# Reshaping a three-helix minibinder against a bacterial cytoplasmic protein

## The two proteins and the site

The target is a cytoplasmic protein from Gammaproteobacteria, possibly a single domain of it. The binder is an 80-residue minibinder.

Target sequence: MNRFFNELIDTHVKIEDWIGQGKGDLEALLSRFDRNFTMISINGHKLDYLTLEAFFQNNCGTKDGIKIVMDKMEILAEWSQGALVSYVERQILPHNIETLRHSTVLLTLEGDEVLWRHLHETPASE

Starting design: SVAEGLLELLEKAPAGGFFDVIIVQEVAEQRANEDNPLWKELVRLAKEWFRAFEEGASPEELDKYKEAMINVLREIIAQQ

The two are predicted to dock like this:
Amino acid sequence: MNRFFNELIDTHVKIEDWIGQGKGDLEALLSRFDRNFTMISINGHKLDYLTLEAFFQNNCGTKDGIKIVMDKMEILAEWSQGALVSYVERQILPHNIETLRHSTVLLTLEGDEVLWRHLHETPASE
Amino acid sequence: SVAEGLLELLEKAPAGGFFDVIIVQEVAEQRANEDNPLWKELVRLAKEWFRAFEEGASPEELDKYKEAMINVLREIIAQQ
């Protein structure tokens, strides 16, 4: 499997474990993100590394029962130091709460490390 | 019900419940074309919460929007 696809899957598993069960290592999870990381969330709101850090700090185990399902990963562009990857993400919470999003992520390479540089999410429909 | 799930989410939301309000907004938007106008009201309140958040509103001011969203969800539940 492509290293960028593996990074996407691994990070989402770690996020699910952290916010769902309070399991894992916060420092290790945060280390996957560039200090200049930014994203546009599903509702169009922009946030940065500090907001993401606060979110994880405040959400250890607060989303019990969450499932994160990844699909349709595709390399849109790739170069020697990074990739632009698209995917679909479904988030499922108890009481049939679901969100679905199209995501595009800029991943960069720093040595052997893959870093999340920018994420853009939009609402999707079935 | 979905409304009960969203109510629980907001009642348990941690400090800086930004992502919880994201979920409420997105789910309410999925339901905004239903006959019950309260889903559109919920969308409006979520957007006002974010506008206030971006403007640097105090936790107390953000709580007013959060409580308004909770009251709308309780009304939706009461109608089910």

Every structure and outcome here is computed, not measured: a change in binding means that a structure-prediction model judged the mutant's interface differently. Each mutant was built on the best design so far and replaced it only if predicted to bind better.

The site combines target helices, strands and loops. In the starting design, binder helix 2 crossed its middle, with Phe18 and Phe19 on the target's Leu47 and Asp20 in a salt bridge with the target's Lys63. Helix 1 lay along the target's His95 to Ile97, and helix 3 reached the target's His45 through Phe50 and Glu54.

## Around the target's His45 and Thr51

The first mutant carried phenylalanine 50 to lysine, on helix 3. Phe50 had packed against the target's His45. Predicted binding to the target after this substitution: much reduced, tentatively, so the starting design stayed in place. Lys50 still touched His45 and added a hydrogen bond to the backbone of the target's Asn43, but binder Gln25 lost its own bond to Asn43. The likely reason is that a flexible, charged chain replaced a flat aromatic ring.

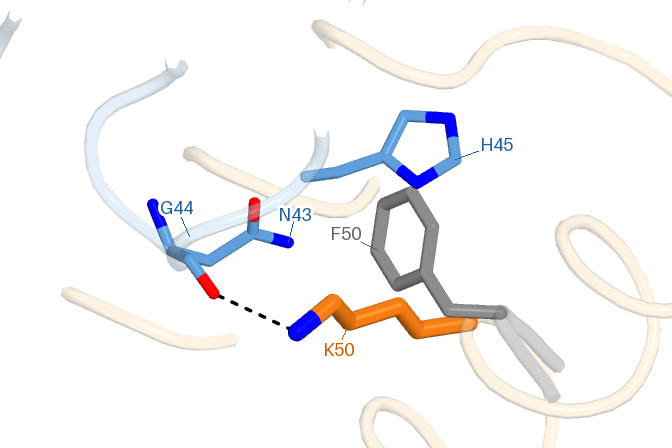
Phenylalanine 50 to lysine, with the old side chain in gray, the new one in orange and the target's Asn43, Gly44 and His45 in blue. These views use one predicted model apiece and draw its polar contacts as dashes; only those that persist from model to model count as bonds in the text.

Next came phenylalanine 18 to tryptophan, on helix 2, where Phe18 had packed on the target's His45 and Leu47. Compared with the starting design, this substitution was predicted to enhance affinity for the target, and it was carried forward. Trp18 kept Leu47, gave up His45 and reached the target's Thr51 and Phe55. The larger aromatic surface probably suited this mostly nonpolar patch.

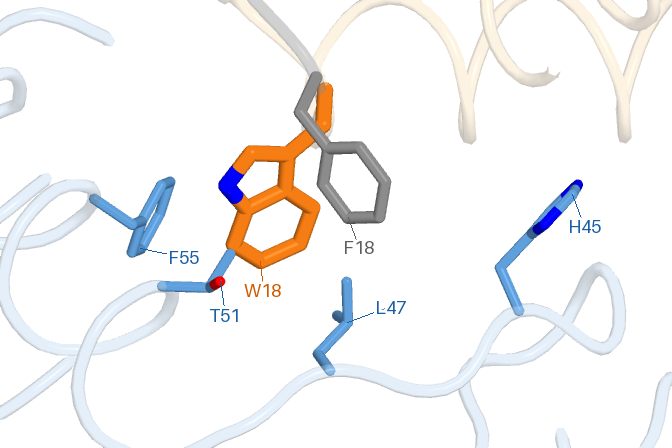
Phenylalanine 18 to tryptophan, near the target's His45, Leu47, Thr51 and Phe55.

## From the target's Asn43 to its Phe55

The next mutant combined glutamate 8 to histidine, glutamate 26 to phenylalanine and phenylalanine 50 to histidine. Glu8 had grazed the target's His95, Glu26 had packed on Ile42, and Phe50 on His45. When it came to this trio, predicted binding got worse, and the mutant was dropped. Phe26 spread over the target's Ile42, Thr99, Leu100 and Pro123, while His50 left His45 for a hydrogen bond to Asn43. The loss may reflect the missing nonpolar ring at position 50, but the three substitutions were not separated.

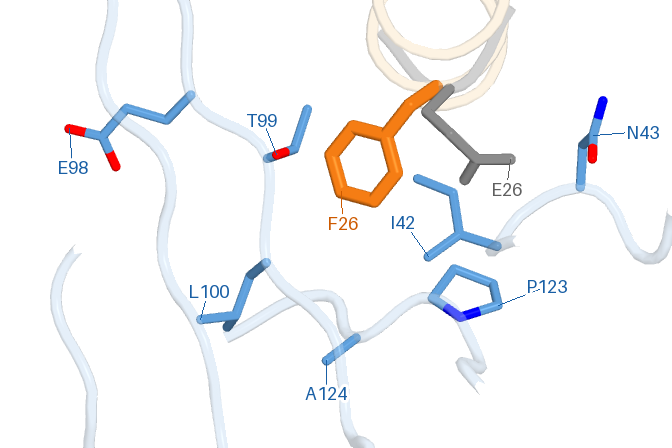
Glutamate 26 to phenylalanine, near the target's Ile42, Asn43, Glu98, Thr99, Leu100, Pro123 and Ala124.

Another mutant joined leucine 6 to valine, phenylalanine 19 to valine and phenylalanine 50 to leucine. Leu6 had packed on the target's Ile97, Phe19 on Phe55 and Lys63, and Phe50 on His45. It seemed, by prediction, that this variant bound the target far less strongly than the best design so far, which was kept. Val6 held Ile97, but Val19 lost Lys63 and Leu50 only brushed Asn43. All three side chains had shrunk, which probably left the interface less well filled; their shares are unknown.

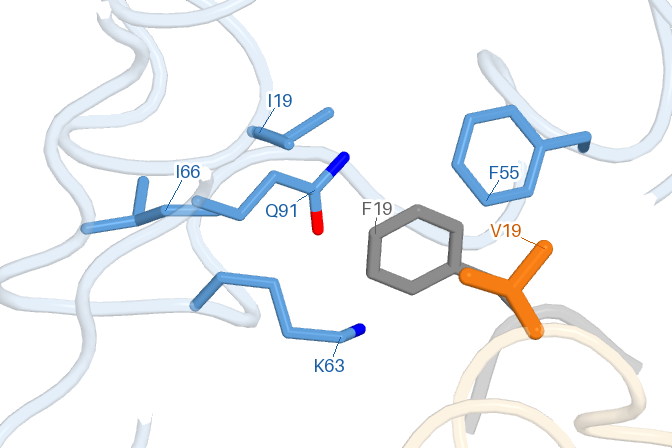
Phenylalanine 19 to valine, near the target's Ile19, Phe55, Lys63, Ile66 and Gln91.

Three neighbors on helix 2 then changed together: isoleucine 22 to aspartate, glutamine 25 to glutamate and glutamate 26 to glutamine. Ile22 had packed on the target's Asn43, Gln25 had packed on and hydrogen-bonded to the same residue, and Glu26 had packed on Ile42. Predicted binding after this trio: improved, tentatively, and all three were carried forward. Asp22 formed hydrogen bonds to the target's Ser41 and Asn43, with its backbone also bonding to Asn43. Glu25 bonded to His45, and Gln26 packed on Ile42, Thr99 and Pro123. Polar groups probably matched this polar stretch better, though no single substitution can claim the gain.

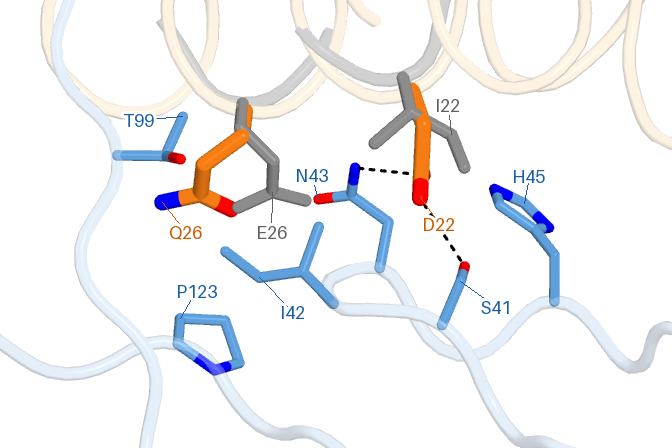
Isoleucine 22 to aspartate and glutamate 26 to glutamine, near the target's Ser41, Ile42, Asn43, His45, Thr99 and Pro123.

## The target's Lys46, Asn58 and Phe55

Glutamate 54 to methionine came next, on helix 3, where Glu54 now only grazed the target's His45 and Lys46. Compared with the best design so far, it was predicted to preserve affinity for the target, and it was not adopted. Met54 packed on both residues, yet the extra contact brought no predicted gain. The contacts do not show why.

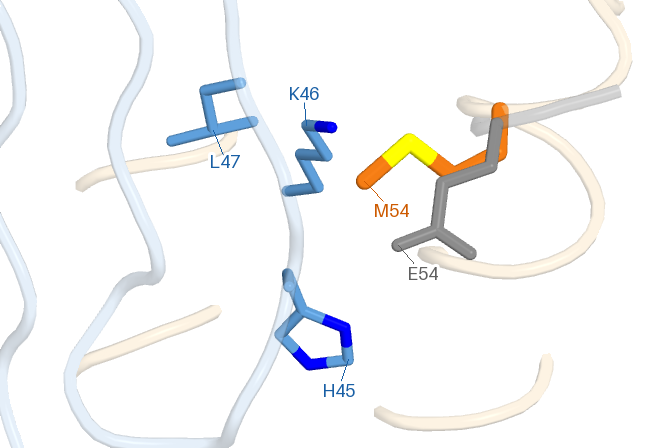
Glutamate 54 to methionine, near the target's His45, Lys46 and Leu47.

The following mutant held proline 14 to lysine, phenylalanine 19 to glycine and phenylalanine 50 to glycine. Pro14, in the loop before helix 2, had packed on the target's Asn58; Phe19 on Phe55, Lys63 and Gln91; and Phe50 on His45. When it came to this combination, predicted binding got worse, and the best design so far stood. Lys14 kept Asn58, while both glycines barely reached their old partners. Losing two aromatic side chains probably hurt, but this mutant cannot say which mattered.

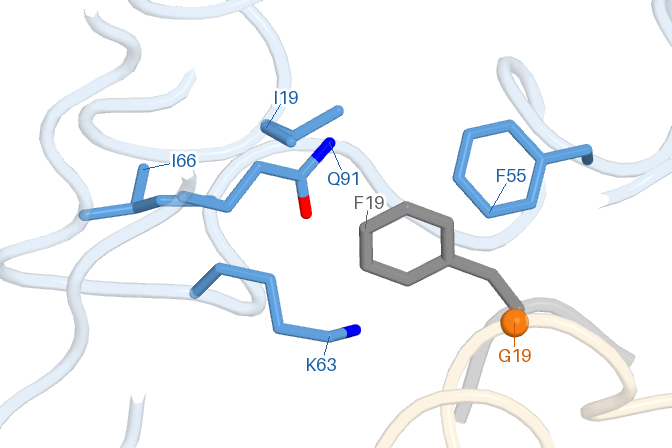
Phenylalanine 19 to glycine, near the target's Ile19, Phe55, Lys63, Ile66 and Gln91.

Phenylalanine 19 to asparagine was then tested alone, removing a ring that had packed on the target's Phe55, Lys63 and Gln91. It seemed, by prediction, that the variant bound about as strongly as the best design so far, which was retained. Asn19 kept only Phe55. The lost contacts probably contributed little.

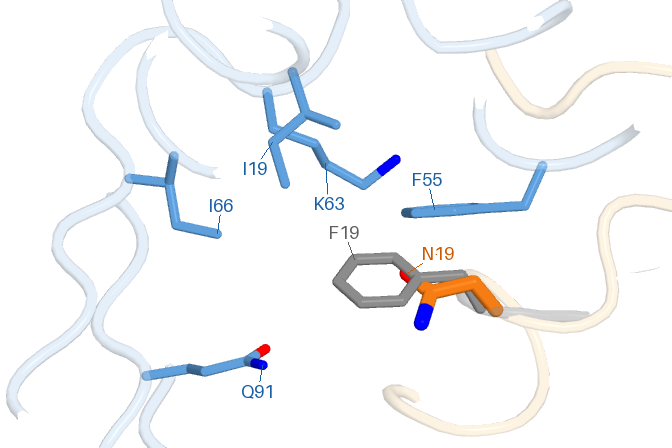
Phenylalanine 19 to asparagine, near the target's Ile19, Phe55, Lys63, Ile66 and Gln91.

## The target's Ser41 to Asn43, and its Lys63

One mutant combined valine 2 to isoleucine, aspartate 22 to valine and glutamine 26 to glutamate. Val2 had packed on the target's Asn96, Asp22 had hydrogen-bonded to Ser41 and Asn43, and Gln26 had packed on Ile42, Thr99 and Pro123. Predicted binding after these substitutions: reduced, tentatively, and none was kept. Ile2 made only glancing contacts, and Glu26 held its partners. Val22 retained just the backbone hydrogen bond to Asn43; the loss of its side-chain bonds is a plausible cause, though not an isolated one.

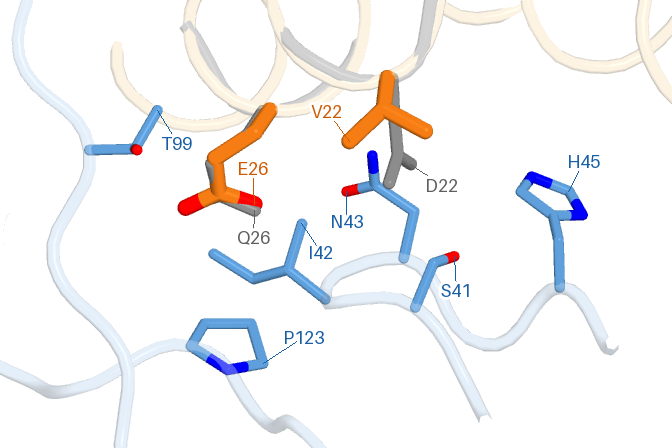
Aspartate 22 to valine and glutamine 26 to glutamate, near the target's Ser41, Ile42, Asn43, His45, Thr99 and Pro123.

A related mutant paired valine 2 to isoleucine with aspartate 20 to valine and glutamine 26 to leucine. Val2 had packed on the target's Asn96, Asp20 had held its salt bridge with Lys63, and Gln26 had lain on Ile42, Thr99 and Pro123. Compared with the best design so far, the trio was predicted to reduce affinity for the target by a wide margin, and it was rejected. Ile2 moved to Ile97, Leu26 kept its contacts, and Val20 barely touched Lys63. Losing the charge opposite Lys63 is the likeliest reason, but it was not tested alone.

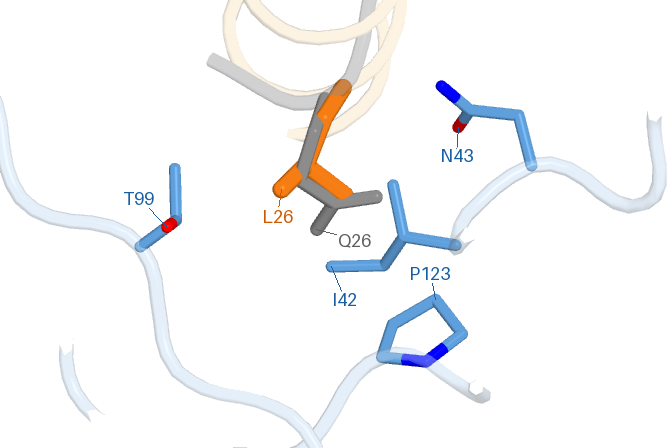
Glutamine 26 to leucine, near the target's Ile42, Asn43, Thr99 and Pro123.

Then came tryptophan 18 to leucine, aspartate 22 to proline and glutamate 54 to alanine. Trp18 had covered the target's Leu47, Thr51 and Phe55, Asp22 had bonded to Ser41 and Asn43, and Glu54 had grazed His45 and Lys46. When it came to this trio, predicted binding got much worse, and the previous best remained. Leu18 scarcely met Thr51, Pro22 packed on Ile42 without the hydrogen bonds, and Ala54 just touched His45. The smaller, nonaromatic side chain at 18 may have cost most, but proline can also disturb a helix.

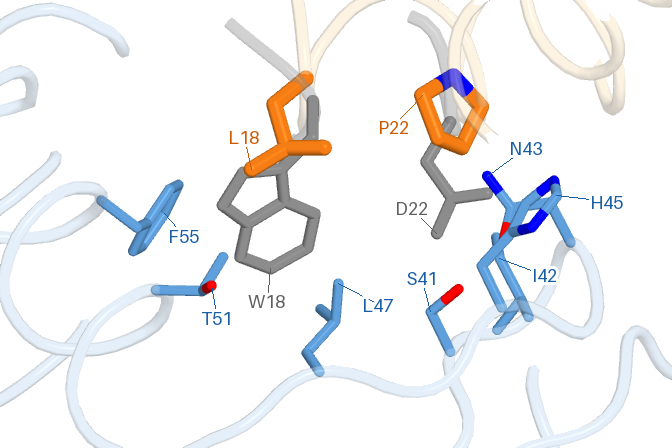
Tryptophan 18 to leucine and aspartate 22 to proline, near the target's Ser41, Ile42, Asn43, His45, Leu47, Thr51 and Phe55.

## From the target's His45 to its Asn96 and Asn58

Phenylalanine 50 to threonine was tested alone, at the position packed on the target's His45. It seemed, by prediction, that this variant bound less strongly than the best design so far, which stayed. Thr50 still touched His45, but binder Trp18 lost Thr51 and Glu25 lost its hydrogen bond to His45. A small side chain probably could not replace the ring's nonpolar surface.

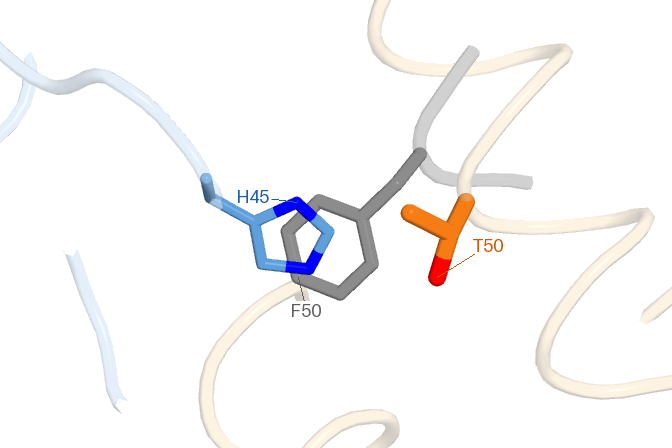
Phenylalanine 50 to threonine, near the target's His45.

The next mutant held valine 2 to isoleucine, aspartate 20 to glutamine and glutamate 54 to lysine. Val2 had packed on the target's Asn96, Asp20 had paired with Lys63, and Glu54 had grazed His45 and Lys46. Predicted binding after the trio: greatly reduced, tentatively, so it went no further. Ile2 and Lys54 kept their contacts. Gln20 packed on Lys63 and bonded to the target's Asn59, but, being neutral, could not form the salt bridge. That probably mattered, although the trio was never separated.

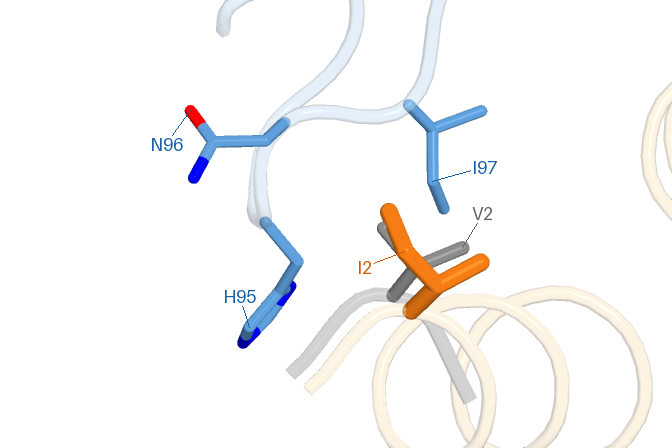
Valine 2 to isoleucine, near the target's His95, Asn96 and Ile97.

Proline 14 to histidine returned to the loop residue on the target's Asn58. Compared with the best design so far, it was predicted to preserve affinity for the target, and the design was left as it was. His14 still packed on Asn58, so the small effect is unsurprising.

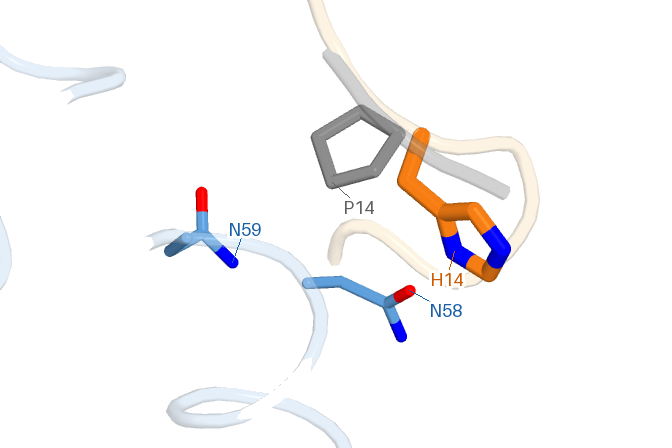
Proline 14 to histidine, near the target's Asn58 and Asn59.

Glutamate 54 to aspartate shortened an acid that had grazed the target's His45 and Lys46. When it came to this substitution, predicted binding stayed where it was, and Glu54 was kept. Asp54 barely touched Lys46, which suggests that little depended on the original contact.

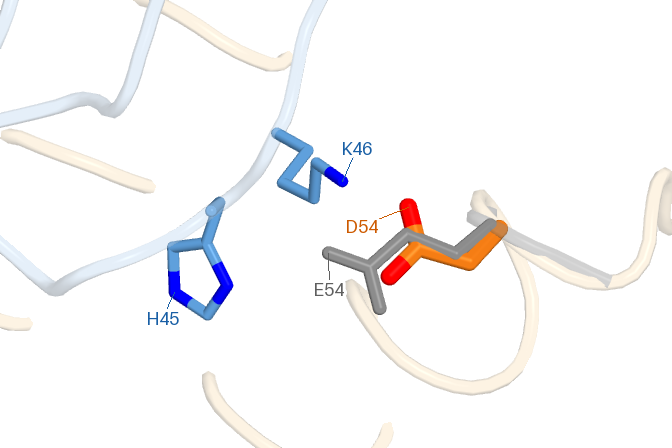
Glutamate 54 to aspartate, near the target's His45 and Lys46.

Phenylalanine 19 to glycine, seen earlier in a trio, was now made alone, removing the ring from the target's Phe55, Lys63 and Gln91. It seemed, by prediction, that the variant bound about as strongly as the best design so far, which was unchanged. Gly19 only grazed Phe55. As with asparagine, the lost ring apparently carried little weight.

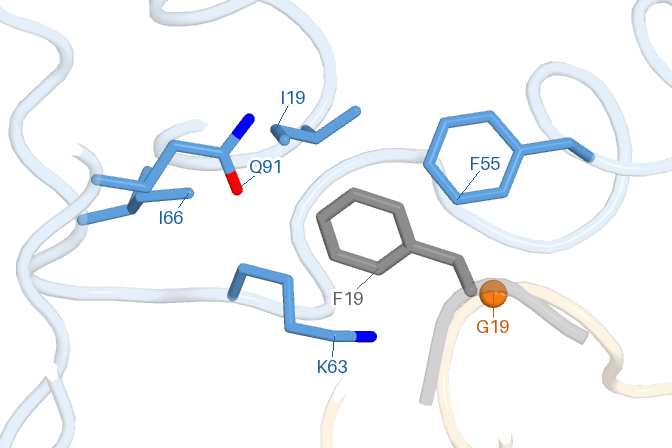
Phenylalanine 19 to glycine, near the target's Ile19, Phe55, Lys63, Ile66 and Gln91.

## The target's Pro94 to Ile97, and its Ser41 to Thr51

Another mutant carried glycine 5 to tyrosine, tryptophan 18 to phenylalanine and aspartate 22 to glutamine. Gly5 had barely met the target's His95 and Ile97, Trp18 had packed on Leu47, Thr51 and Phe55, and Asp22 had bonded to Ser41 and Asn43. Predicted binding after this trio: greatly reduced, tentatively, and it was not adopted. Tyr5 packed on Pro94, His95 and Ile97, while binder Leu6 lost Ile97. Phe18 lost Phe55, and Gln22 kept Ser41 but not Asn43. More contacts in places did not compensate; the smaller ring at 18 is one possible reason among three.

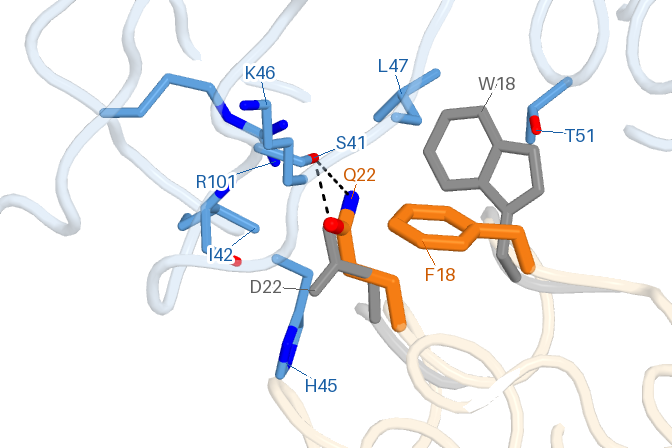
Tryptophan 18 to phenylalanine and aspartate 22 to glutamine, near the target's Ser41, Ile42, His45, Lys46, Leu47, Thr51 and Arg101.

## The design that remained

The best design overall was the starting sequence with Trp18, Asp22, Glu25 and Gln26. It was predicted to bind far better than the start, with a confidently modelled interface.

Final design: SVAEGLLELLEKAPAGGWFDVDIVEQVAEQRANEDNPLWKELVRLAKEWFRAFEEGASPEELDKYKEAMINVLREIIAQQ

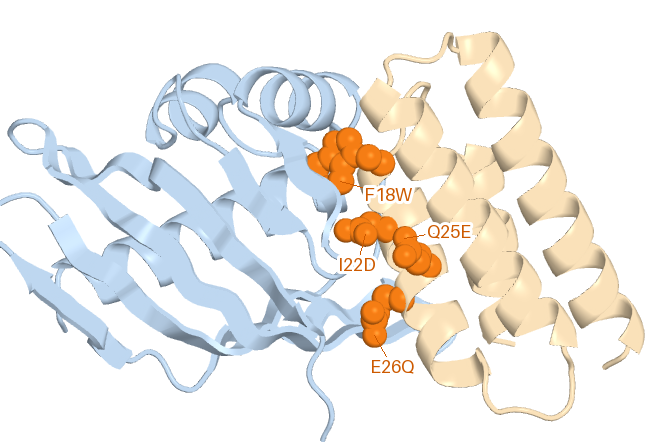
The whole final complex, with the target in pale blue, the binder in pale orange and the side chains that differ from the start as orange spheres.

## What this target wants from a binder

The predictions favor a large aromatic side chain at position 18, over the target's Leu47, Thr51 and Phe55. Tryptophan beat phenylalanine in a direct test, and both mutants that later replaced it fared much worse, though in company. Position 50 wants phenylalanine against the target's His45: lysine and threonine each lost ground alone, even while still touching that histidine.

At position 22, the predictions favor aspartate facing the target's Ser41 and Asn43, with Glu25 and Gln26 beside it. These arrived together, so their shares are unknown; valine, proline and glutamine at 22 appeared only in weaker combinations. Keeping an acid at 20, opposite the target's Lys63, is also prudent, since both mutants lacking it were predicted to be much weaker, again with other changes present.

Positions 14, 19 and 54 offer more freedom. Histidine at 14, asparagine or glycine at 19, and methionine or aspartate at 54 each left predicted binding about level. What to avoid is shrinking or charging the aromatic positions 18 and 50, or judging a substitution by added contacts alone: several mutants gained contacts without any predicted benefit.